# Reading a nanobody interface on an LprI family protein, one mutation at a time

The target, a lysozyme inhibitor LprI family protein from the Enterobacter cloacae complex: MMSSPMFRQVRNIVLALLLLPPGTVSAASFTCAGVTAQDEKAICADRELSEKDVRMATTLDMLRKVVLMGGRGALQDEQAAWLQKRQACGDNTVCLSHLYDDRIDELNDQYQHIVASFNR

The starting design, a 124-residue nanobody (VHH): QVQLVESGGGLVQAGGSLRLSCAASRRITSSFIIAWFRQAPGKEREFVAKIKALDGSTTYGDSVKGRFTISRDNAEYLVYLQMDSLKPEDTAVYYCAAKYAVFPGPITEENGYWGQGTQVTVSS

The two are predicted to dock like this:
Amino acid sequence: MMSSPMFRQVRNIVLALLLLPPGTVSAASFTCAGVTAQDEKAICADRELSEKDVRMATTLDMLRKVVLMGGRGALQDEQAAWLQKRQACGDNTVCLSHLYDDRIDELNDQYQHIVASFNR
Amino acid sequence: QVQLVESGGGLVQAGGSLRLSCAASRRITSSFIIAWFRQAPGKEREFVAKIKALDGSTTYGDSVKGRFTISRDNAEYLVYLQMDSLKPEDTAVYYCAAKYAVFPGPITEENGYWGQGTQVTVSS
């Protein structure tokens, strides 16, 4: 059994796949390799926060595509202000989680308000 | 969806002061522009004051400049209108309104959330 070259190759391939560290696949909207900021380190280390970051970024991208002329600049300014608040949380995961939940909810509400204006 | 509720209106003598409050059903984040309007009977609705939540910048109508101050609380659920040196011509229903800054132009019935109003009556 263990003398088969094909069996050893299959075993080694499976072992190599199992050696991939969990969390090296970033779910964040930014690259986790080489991050130095405390909030970014905390987001990359916490799967729930990373998933919230992706959800926030995805919702923002969709909202950006539906806002009217002049609205994209306002949305960019709002996101920059929000990122400063995120930085101020540092590595506090409770602060970060609350901040992401509020932002996701706000972005969804803006989207719904825009959709409602199309039906008027 | 944002609900706005005004309070603090009432009867006051000329020269007096009142502070109006606008309570929001959710936190007024940096995405909002918040304003006060007023409407006297038989008159068109008049802009009073606005505050941009993003940077705190304020704008006032000419008839209230120097007498009224718009501000917001640190918890971001309340917007205030401090009204000093009140005159009988300040008598009106005062409305709180808010819109997302992504909507261009002034706050309207279509793009904004509006409160039901609070009566301010200034007697001679």

The site is mostly helical. It has an acidic stretch (Asp102, Asp105, Glu106, Asp109), further acids at Asp77 and Glu78, basic side chains at Lys85 and Arg103, and a more hydrophobic area around Ala74, Leu75 and Ile114. The nanobody meets it mainly through CDR1 and CDR3. Numbering runs sequentially along each chain, with no antibody scheme applied.

All structures and outcomes here are computed, and none is measured in the lab. Each variant is built on the best design so far and compared with it.

## 1. Serine 31 to leucine

The binder's Ser31, in CDR1, hydrogen bonds to the target's Glu78, Arg103 and Glu106, and rests against Glu106. With leucine there, predicted binding is weaker.

The model cannot place this variant with confidence, so its contacts are unknown. A bulky hydrocarbon with no hydroxyl is plausibly a poor match for such charged surroundings. Serine stays.

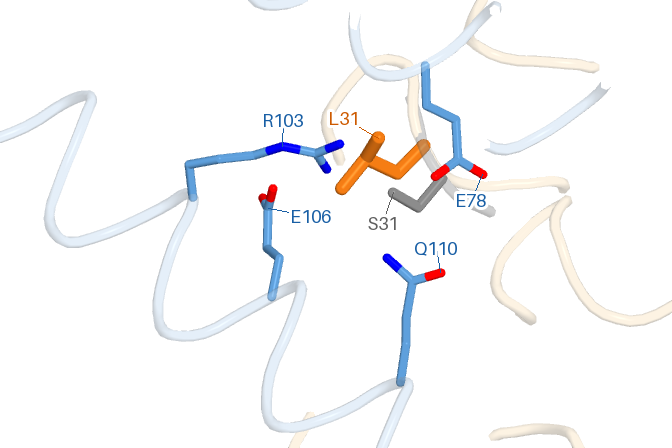
Serine 31 to leucine, with the old side chain in gray, the new one in orange and the target's Glu78, Arg103, Glu106 and Gln110 in blue. The close-ups each come from a single predicted structure, whose polar contacts are dashed; the text goes by what most predictions agree on, which may be fewer bonds.

## 2. Serine 30 to alanine

Next door in CDR1, Ser30 only grazes the target's Glu78 and Ala81. The alanine variant ranks better and becomes the best design so far.

Ala30 makes the same faint contact, while the binder's Arg26 now leans on the target's Glu106. The benefit may be indirect: losing a hydroxyl that had no target partner could let the loop settle differently.

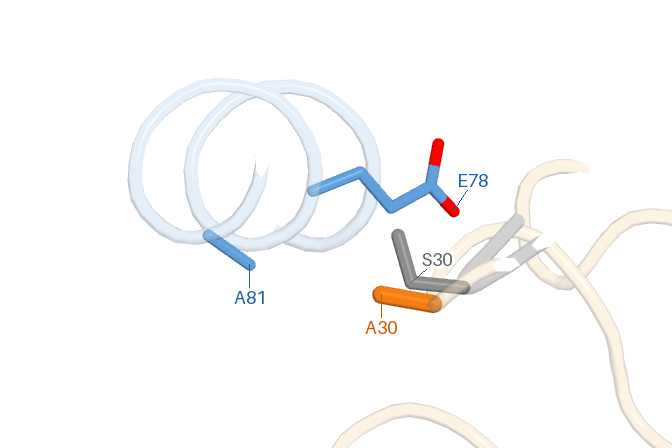
Serine 30 to alanine, beside the target's Glu78 and Ala81.

## 3. Phenylalanine 32 to tyrosine

Phe32, also in CDR1, has marginal contact with the target's Glu106. Adding a hydroxyl to its ring gives a design that is predicted to bind more tightly, and the mutation is carried forward.

Tyr32 is just as marginal a contact. Elsewhere, the binder's Arg26 leaves Glu106 for a salt bridge with the target's Asp105, and Pro104 in CDR3 meets the target's Leu68. These shifts may explain the gain better than anything the tyrosine touches.

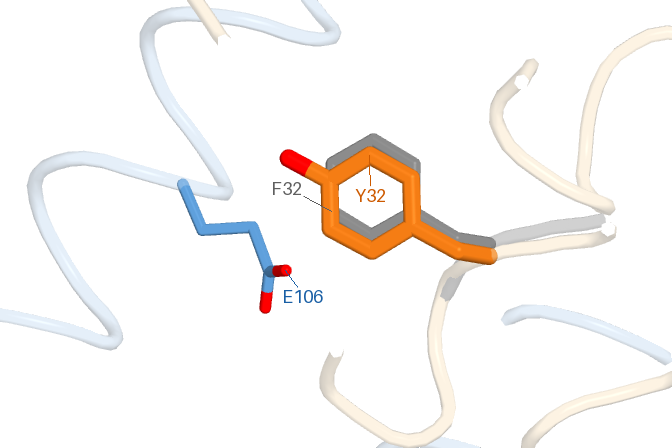
Phenylalanine 32 to tyrosine, near the target's Glu106.

## 4. Tyrosine 100 to leucine

Tyr100 in CDR3 lies against the target's Glu106, Asp109 and Gln110 and hydrogen bonds to Asp109. Leucine comes out behind in the prediction, so tyrosine is kept.

Leu100 touches Gln110 and His113 but cannot make that hydrogen bond. CDR1 picks up other polar contacts, including a switch of Arg26 from Asp105 to Asp109. Meanwhile, Ser31 loses the target's Arg103, and the framework's Glu76 loses its salt bridge to the target's Lys85. The tyrosine probably helps hold the whole binder in position.

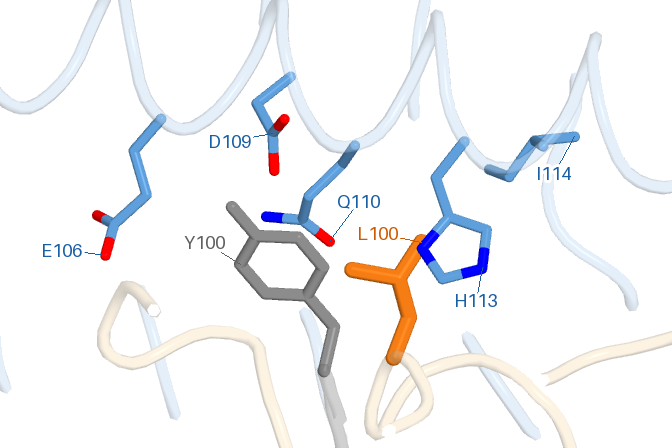
Tyrosine 100 to leucine, with the target's Glu106, Asp109, Gln110, His113 and Ile114.

## 5. Glutamate 109 to aspartate

The binder's own Glu109, in CDR3, has no lasting contact with the target. Shortening it leaves the ranking about the same, and the mutation is not adopted.

Aspartate finds no partner either, which fits the neutral result. The binder's Pro104 loses touch with the target's Leu68 at no evident cost.

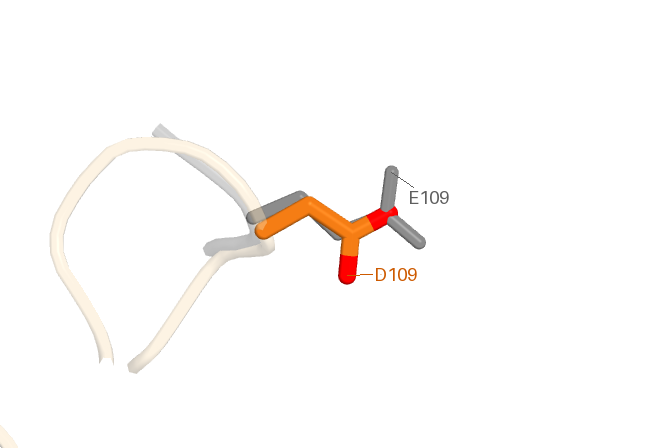
Glutamate 109 to aspartate on the binder, with no target residue close enough to draw.

## 6. Alanine 101 to valine

Ala101 in CDR3 just brushes the target's Ala74 and Glu78. Predicted binding is essentially unchanged with valine, so alanine remains.

Val101 touches the same residues just as lightly. There seems to be room for the extra methyl groups, but little for them to gain.

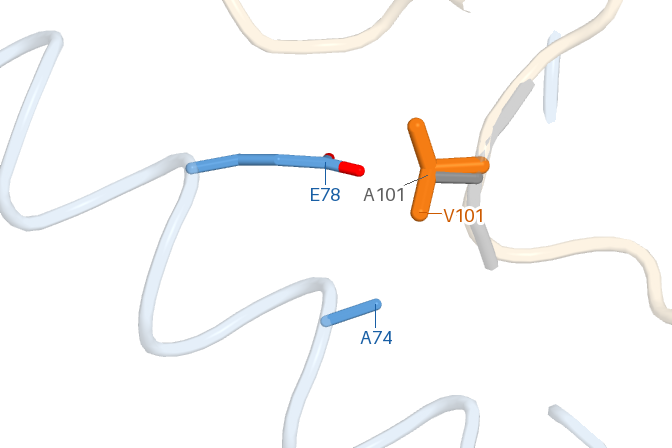
Alanine 101 to valine, next to the target's Ala74 and Glu78.

## 7. Serine 31 to threonine

In the best design so far, Ser31 hydrogen bonds to the target's Glu78, Arg103 and Glu106 and sits snugly against both glutamates. Threonine ranks worse and is dropped.

Thr31 still touches Glu78, but the hydrogen bonds are gone, and a new contact between the binder's Val102 and the target's Gly71 does not compensate. Having a hydroxyl is apparently not enough, since the added methyl may keep it from pointing the right way.

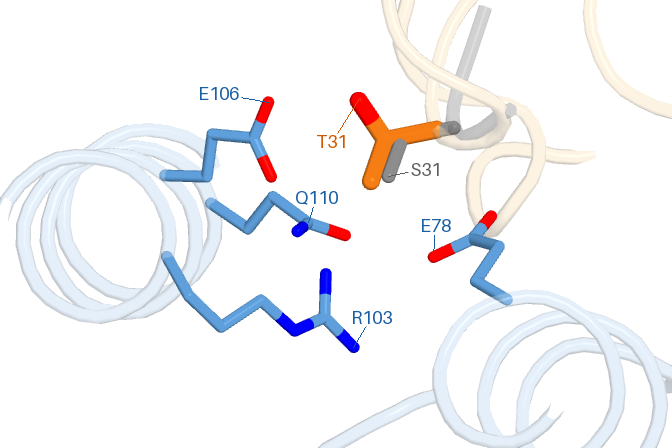
Serine 31 to threonine, among the target's Glu78, Arg103, Glu106 and Gln110.

## 8. Alanine 101 to histidine

Here a polar ring replaces Ala101, with its slight contact to the target's Ala74 and Glu78. The variant comes out level in the prediction and is not kept.

His101 settles against Ala74. The binder's Val102 gains the target's Val67 and Gly71, while Pro104 loses Leu68. CDR3 appears to rearrange its contacts without a net benefit.

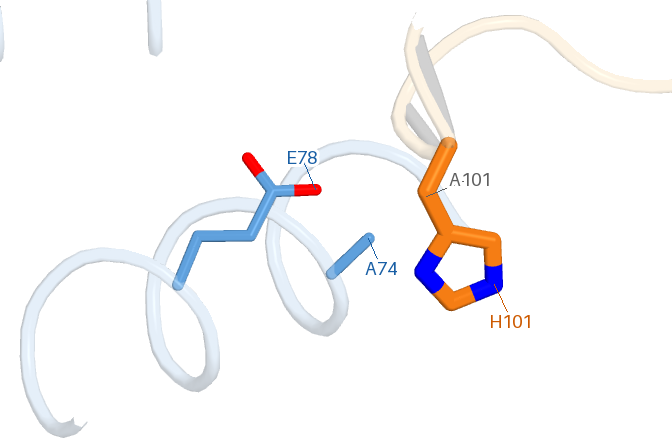
Alanine 101 to histidine, by the target's Ala74 and Glu78.

## 9. Serine 31 to glycine

This mutation removes the side chain through which Ser31 bonds to the target's Glu78, Arg103 and Glu106. The design is predicted to bind more weakly, so serine stays.

Gly31 manages only a backbone hydrogen bond to Glu106, and the binder's Arg26 loses its salt bridge to the target's Asp105. Taken with leucine and threonine, this suggests the position needs both serine's hydroxyl and its small size.

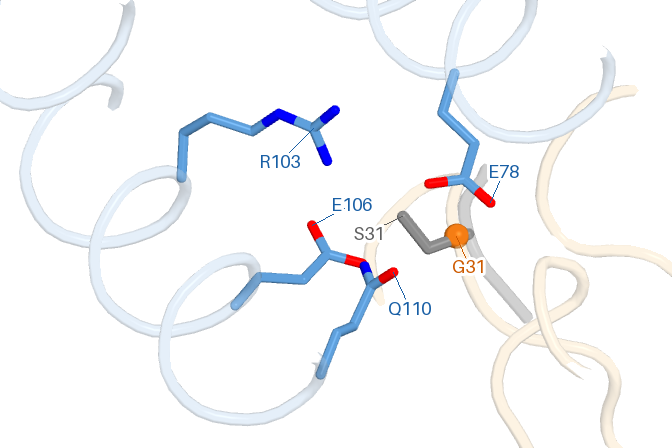
Serine 31 to glycine, with the target's Glu78, Arg103, Glu106 and Gln110.

## 10. Leucine 54 to phenylalanine

Leu54 in CDR2 rests on the target's Asp77. Phenylalanine ranks worse, and leucine is retained.

The ring keeps Asp77 and extends to Ala81, and the binder's Val102 gains the target's Gly71. However, the salt bridge from Arg26 to the target's Asp105 disappears. A larger side chain here may nudge the binder enough to cost more than the added contact is worth.

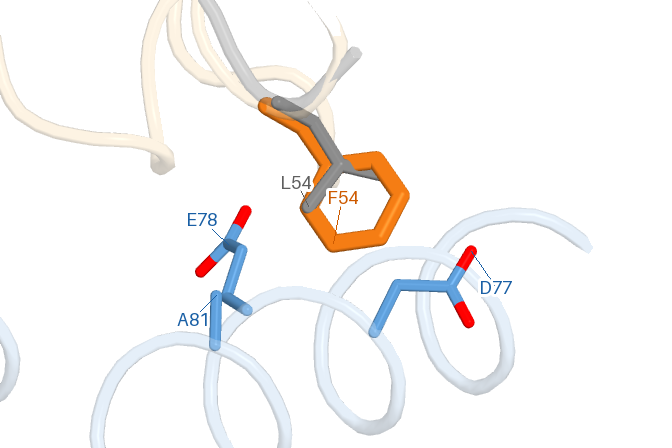
Leucine 54 to phenylalanine, near the target's Asp77, Glu78 and Ala81.

## 11. Valine 102 to isoleucine

Val102 in CDR3 sits against the target's hydrophobic Ala74 and Leu75. With isoleucine, predicted binding is stronger, making this the best design so far.

Ile102 keeps those contacts and also reaches the target's Gln110. The binder's Tyr100 gains the target's His113, although Pro104 lets go of Leu68. The extra carbon likely fills the space between the target's helices more fully while preserving valine's branched shape.

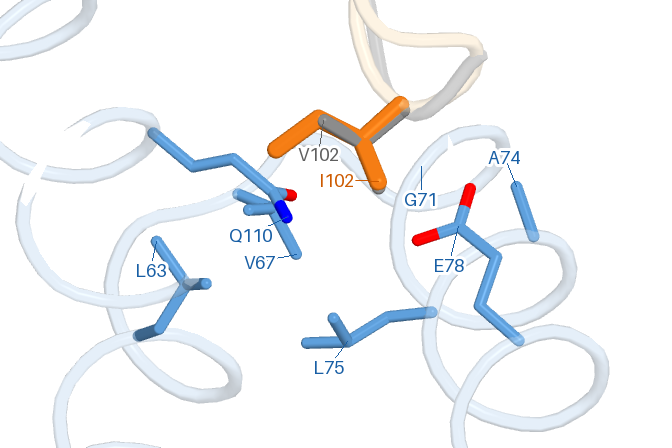
Valine 102 to isoleucine, with the target's Leu63, Val67, Gly71, Ala74, Leu75, Glu78 and Gln110.

## 12. Arginine 26 to tyrosine

Arg26 in CDR1 forms a salt bridge with the target's Asp105. The tyrosine variant falls behind in the prediction and is set aside.

Tyr26 makes no stable contact, and the binder's Ile102 loses the target's Ala74. The neighboring Arg27 moves away from the like-charged Lys85 of the target and pairs with Asp102, but that is not enough. A long, positive side chain at 26 seems better suited to this acidic stretch.

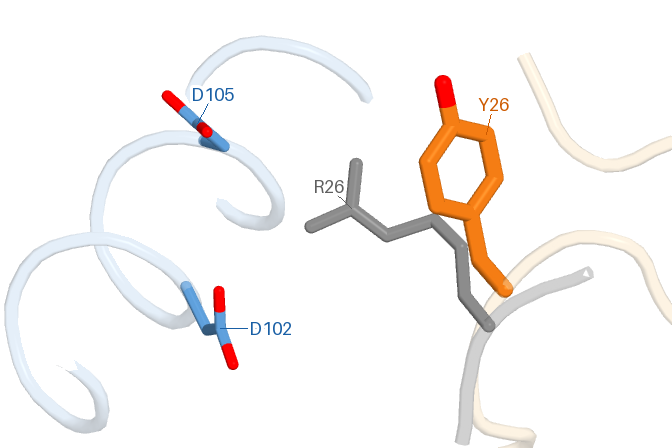
Arginine 26 to tyrosine, near the target's Asp102 and Asp105.

## 13. Alanine 101 to tyrosine

Ala101, still only skimming the target's Ala74 and Glu78, is now swapped for a large aromatic residue. This design ranks worse, so alanine stays.

Tyr101 lies against Ala74, much as histidine did, and the contacts do not explain the decline. Tyrosine may exceed the room that valine and histidine could use, though those were tried before Ile102 was in place.

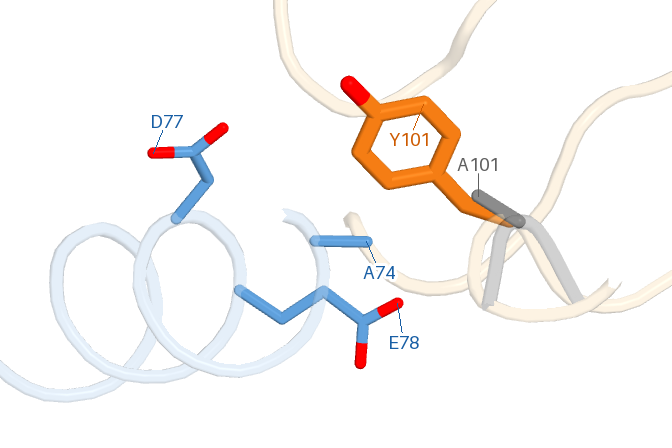
Alanine 101 to tyrosine, with the target's Ala74, Asp77 and Glu78.

## 14. Glutamate 110 to aspartate

The binder's Glu110, in CDR3, lies against Arg120 at the end of the target chain. Aspartate makes no real difference to predicted binding and is not carried forward.

Asp110 keeps both the contact and the negative charge, so the length of the acid seems to matter little.

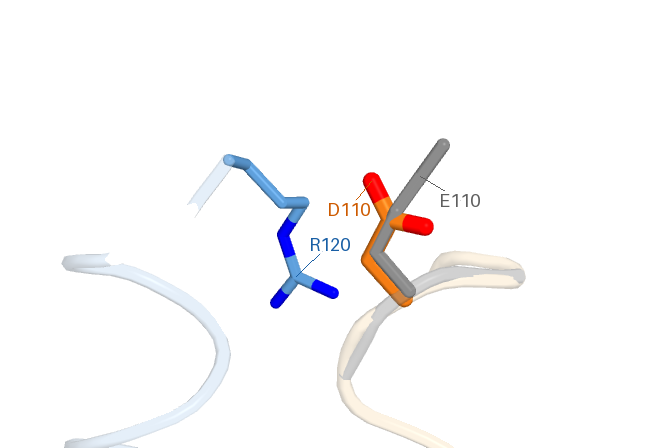
Glutamate 110 to aspartate on the binder, beside the target's Arg120.

## 15. Leucine 54 to arginine

This variant puts a positive charge where Leu54 touches the target's Asp77. It is predicted to bind more weakly, and leucine remains.

Arg54 contacts Asp77 without forming a salt bridge. The binder's Arg26 adds a hydrogen bond to the backbone of the target's Asp102, which does not rescue the design. A nearby opposite charge is no guarantee of pairing, and both replacements suggest that leucine's more compact shape fits better.

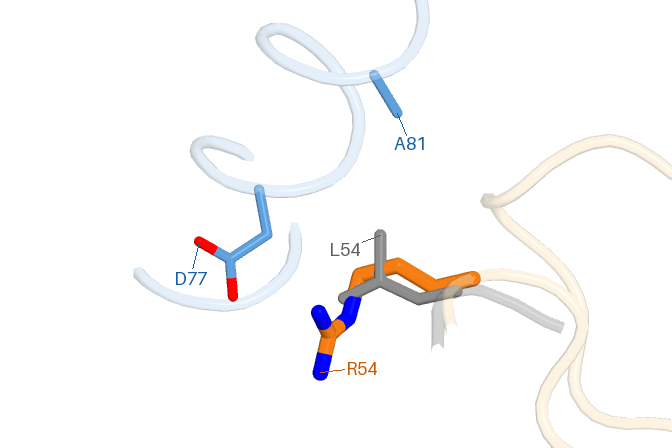
Leucine 54 to arginine, near the target's Asp77 and Ala81.

## 16. Tyrosine 113 to phenylalanine

The binder's Tyr113, in CDR3, lies against the target's His113 and hydrogen bonds to it and to Asp109. Without the hydroxyl, predicted binding is weaker, so tyrosine is kept.

Phe113 preserves the ring contact but loses the hydrogen bonds. Other contacts appear, including the binder's Arg26 with Asp109, Ile102 with Val67, and the Asn111 backbone with His113. Yet Ser31 loses the target's Arg103, and the binder's Glu76 loses Lys85, as happened with leucine at 100. The hydroxyl probably helps anchor the binder's orientation.

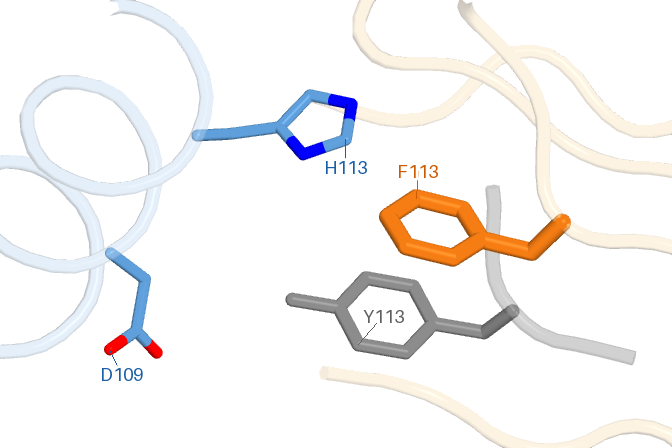
Tyrosine 113 to phenylalanine on the binder, with the target's Asp109 and His113.

## 17. Tyrosine 100 to asparagine

Tyr100 now spans the target's Glu106, Asp109, Gln110 and His113, with its hydrogen bond to Asp109 intact. Asparagine ranks far worse and is discarded.

Asn100 touches and hydrogen bonds to Gln110 alone. The binder's Arg26 and Tyr32 move in on Asp109, while Ser31 again loses the target's Arg103 and Glu76 loses Lys85. Since neither leucine nor asparagine can stand in, the position likely needs both a broad ring and a far-reaching hydroxyl.

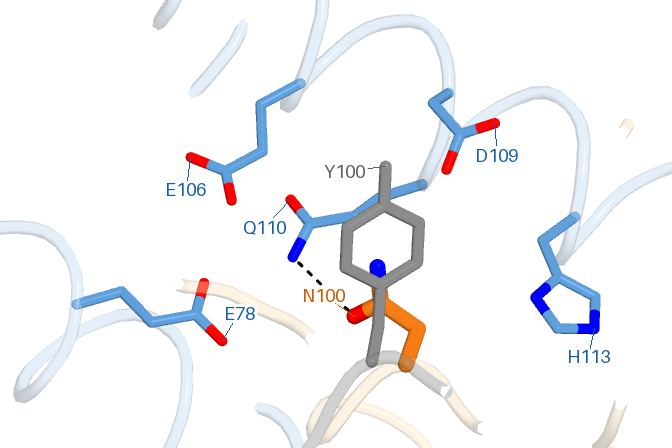
Tyrosine 100 to asparagine, with the target's Glu78, Glu106, Asp109, Gln110 and His113.

## The best design and what this target wants

The overall best is variant 11, which combines serine 30 to alanine, phenylalanine 32 to tyrosine and valine 102 to isoleucine: QVQLVESGGGLVQAGGSLRLSCAASRRITASYIIAWFRQAPGKEREFVAKIKALDGSTTYGDSVKGRFTISRDNAEYLVYLQMDSLKPEDTAVYYCAAKYAIFPGPITEENGYWGQGTQVTVSS

It ranks far better than the starting design, although its predicted interface is only moderately confident.

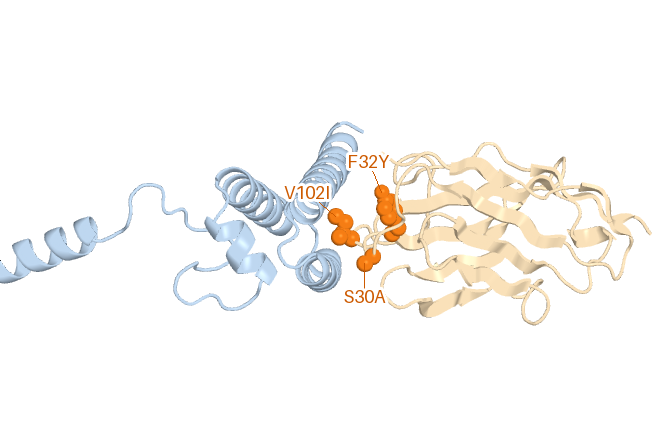
The whole final complex, with the target in pale blue, the binder in pale orange and the side chains that differ from the start as orange spheres.

The predictions favor precise polar contacts along the target's acidic helix. On the binder, that means serine at 31 for Glu78, Arg103 and Glu106, tyrosines at 100 and 113 for Asp109 and His113, and arginine at 26 for Asp105. They also favor isoleucine at 102 against the target's Ala74 and Leu75, and leucine at 54 against Asp77. Alanine at 30 and tyrosine at 32 help, probably indirectly.

The binder's Thr29, Glu76 and Phe103 contact the target's Glu106, Lys85 and the Gln110, His113 and Ile114 patch respectively, but were never varied. Either acid serves at binder positions 109 and 110, and 101 tolerates valine or histidine without gain.

The modelled results argue against enlarging or removing the side chain of Ser31, giving up the hydroxyl-bearing rings at 100 and 113, trading Arg26 for tyrosine, or placing larger residues at 54 or tyrosine at 101. Overall, they favor small adjustments that leave the hydrogen bonding intact.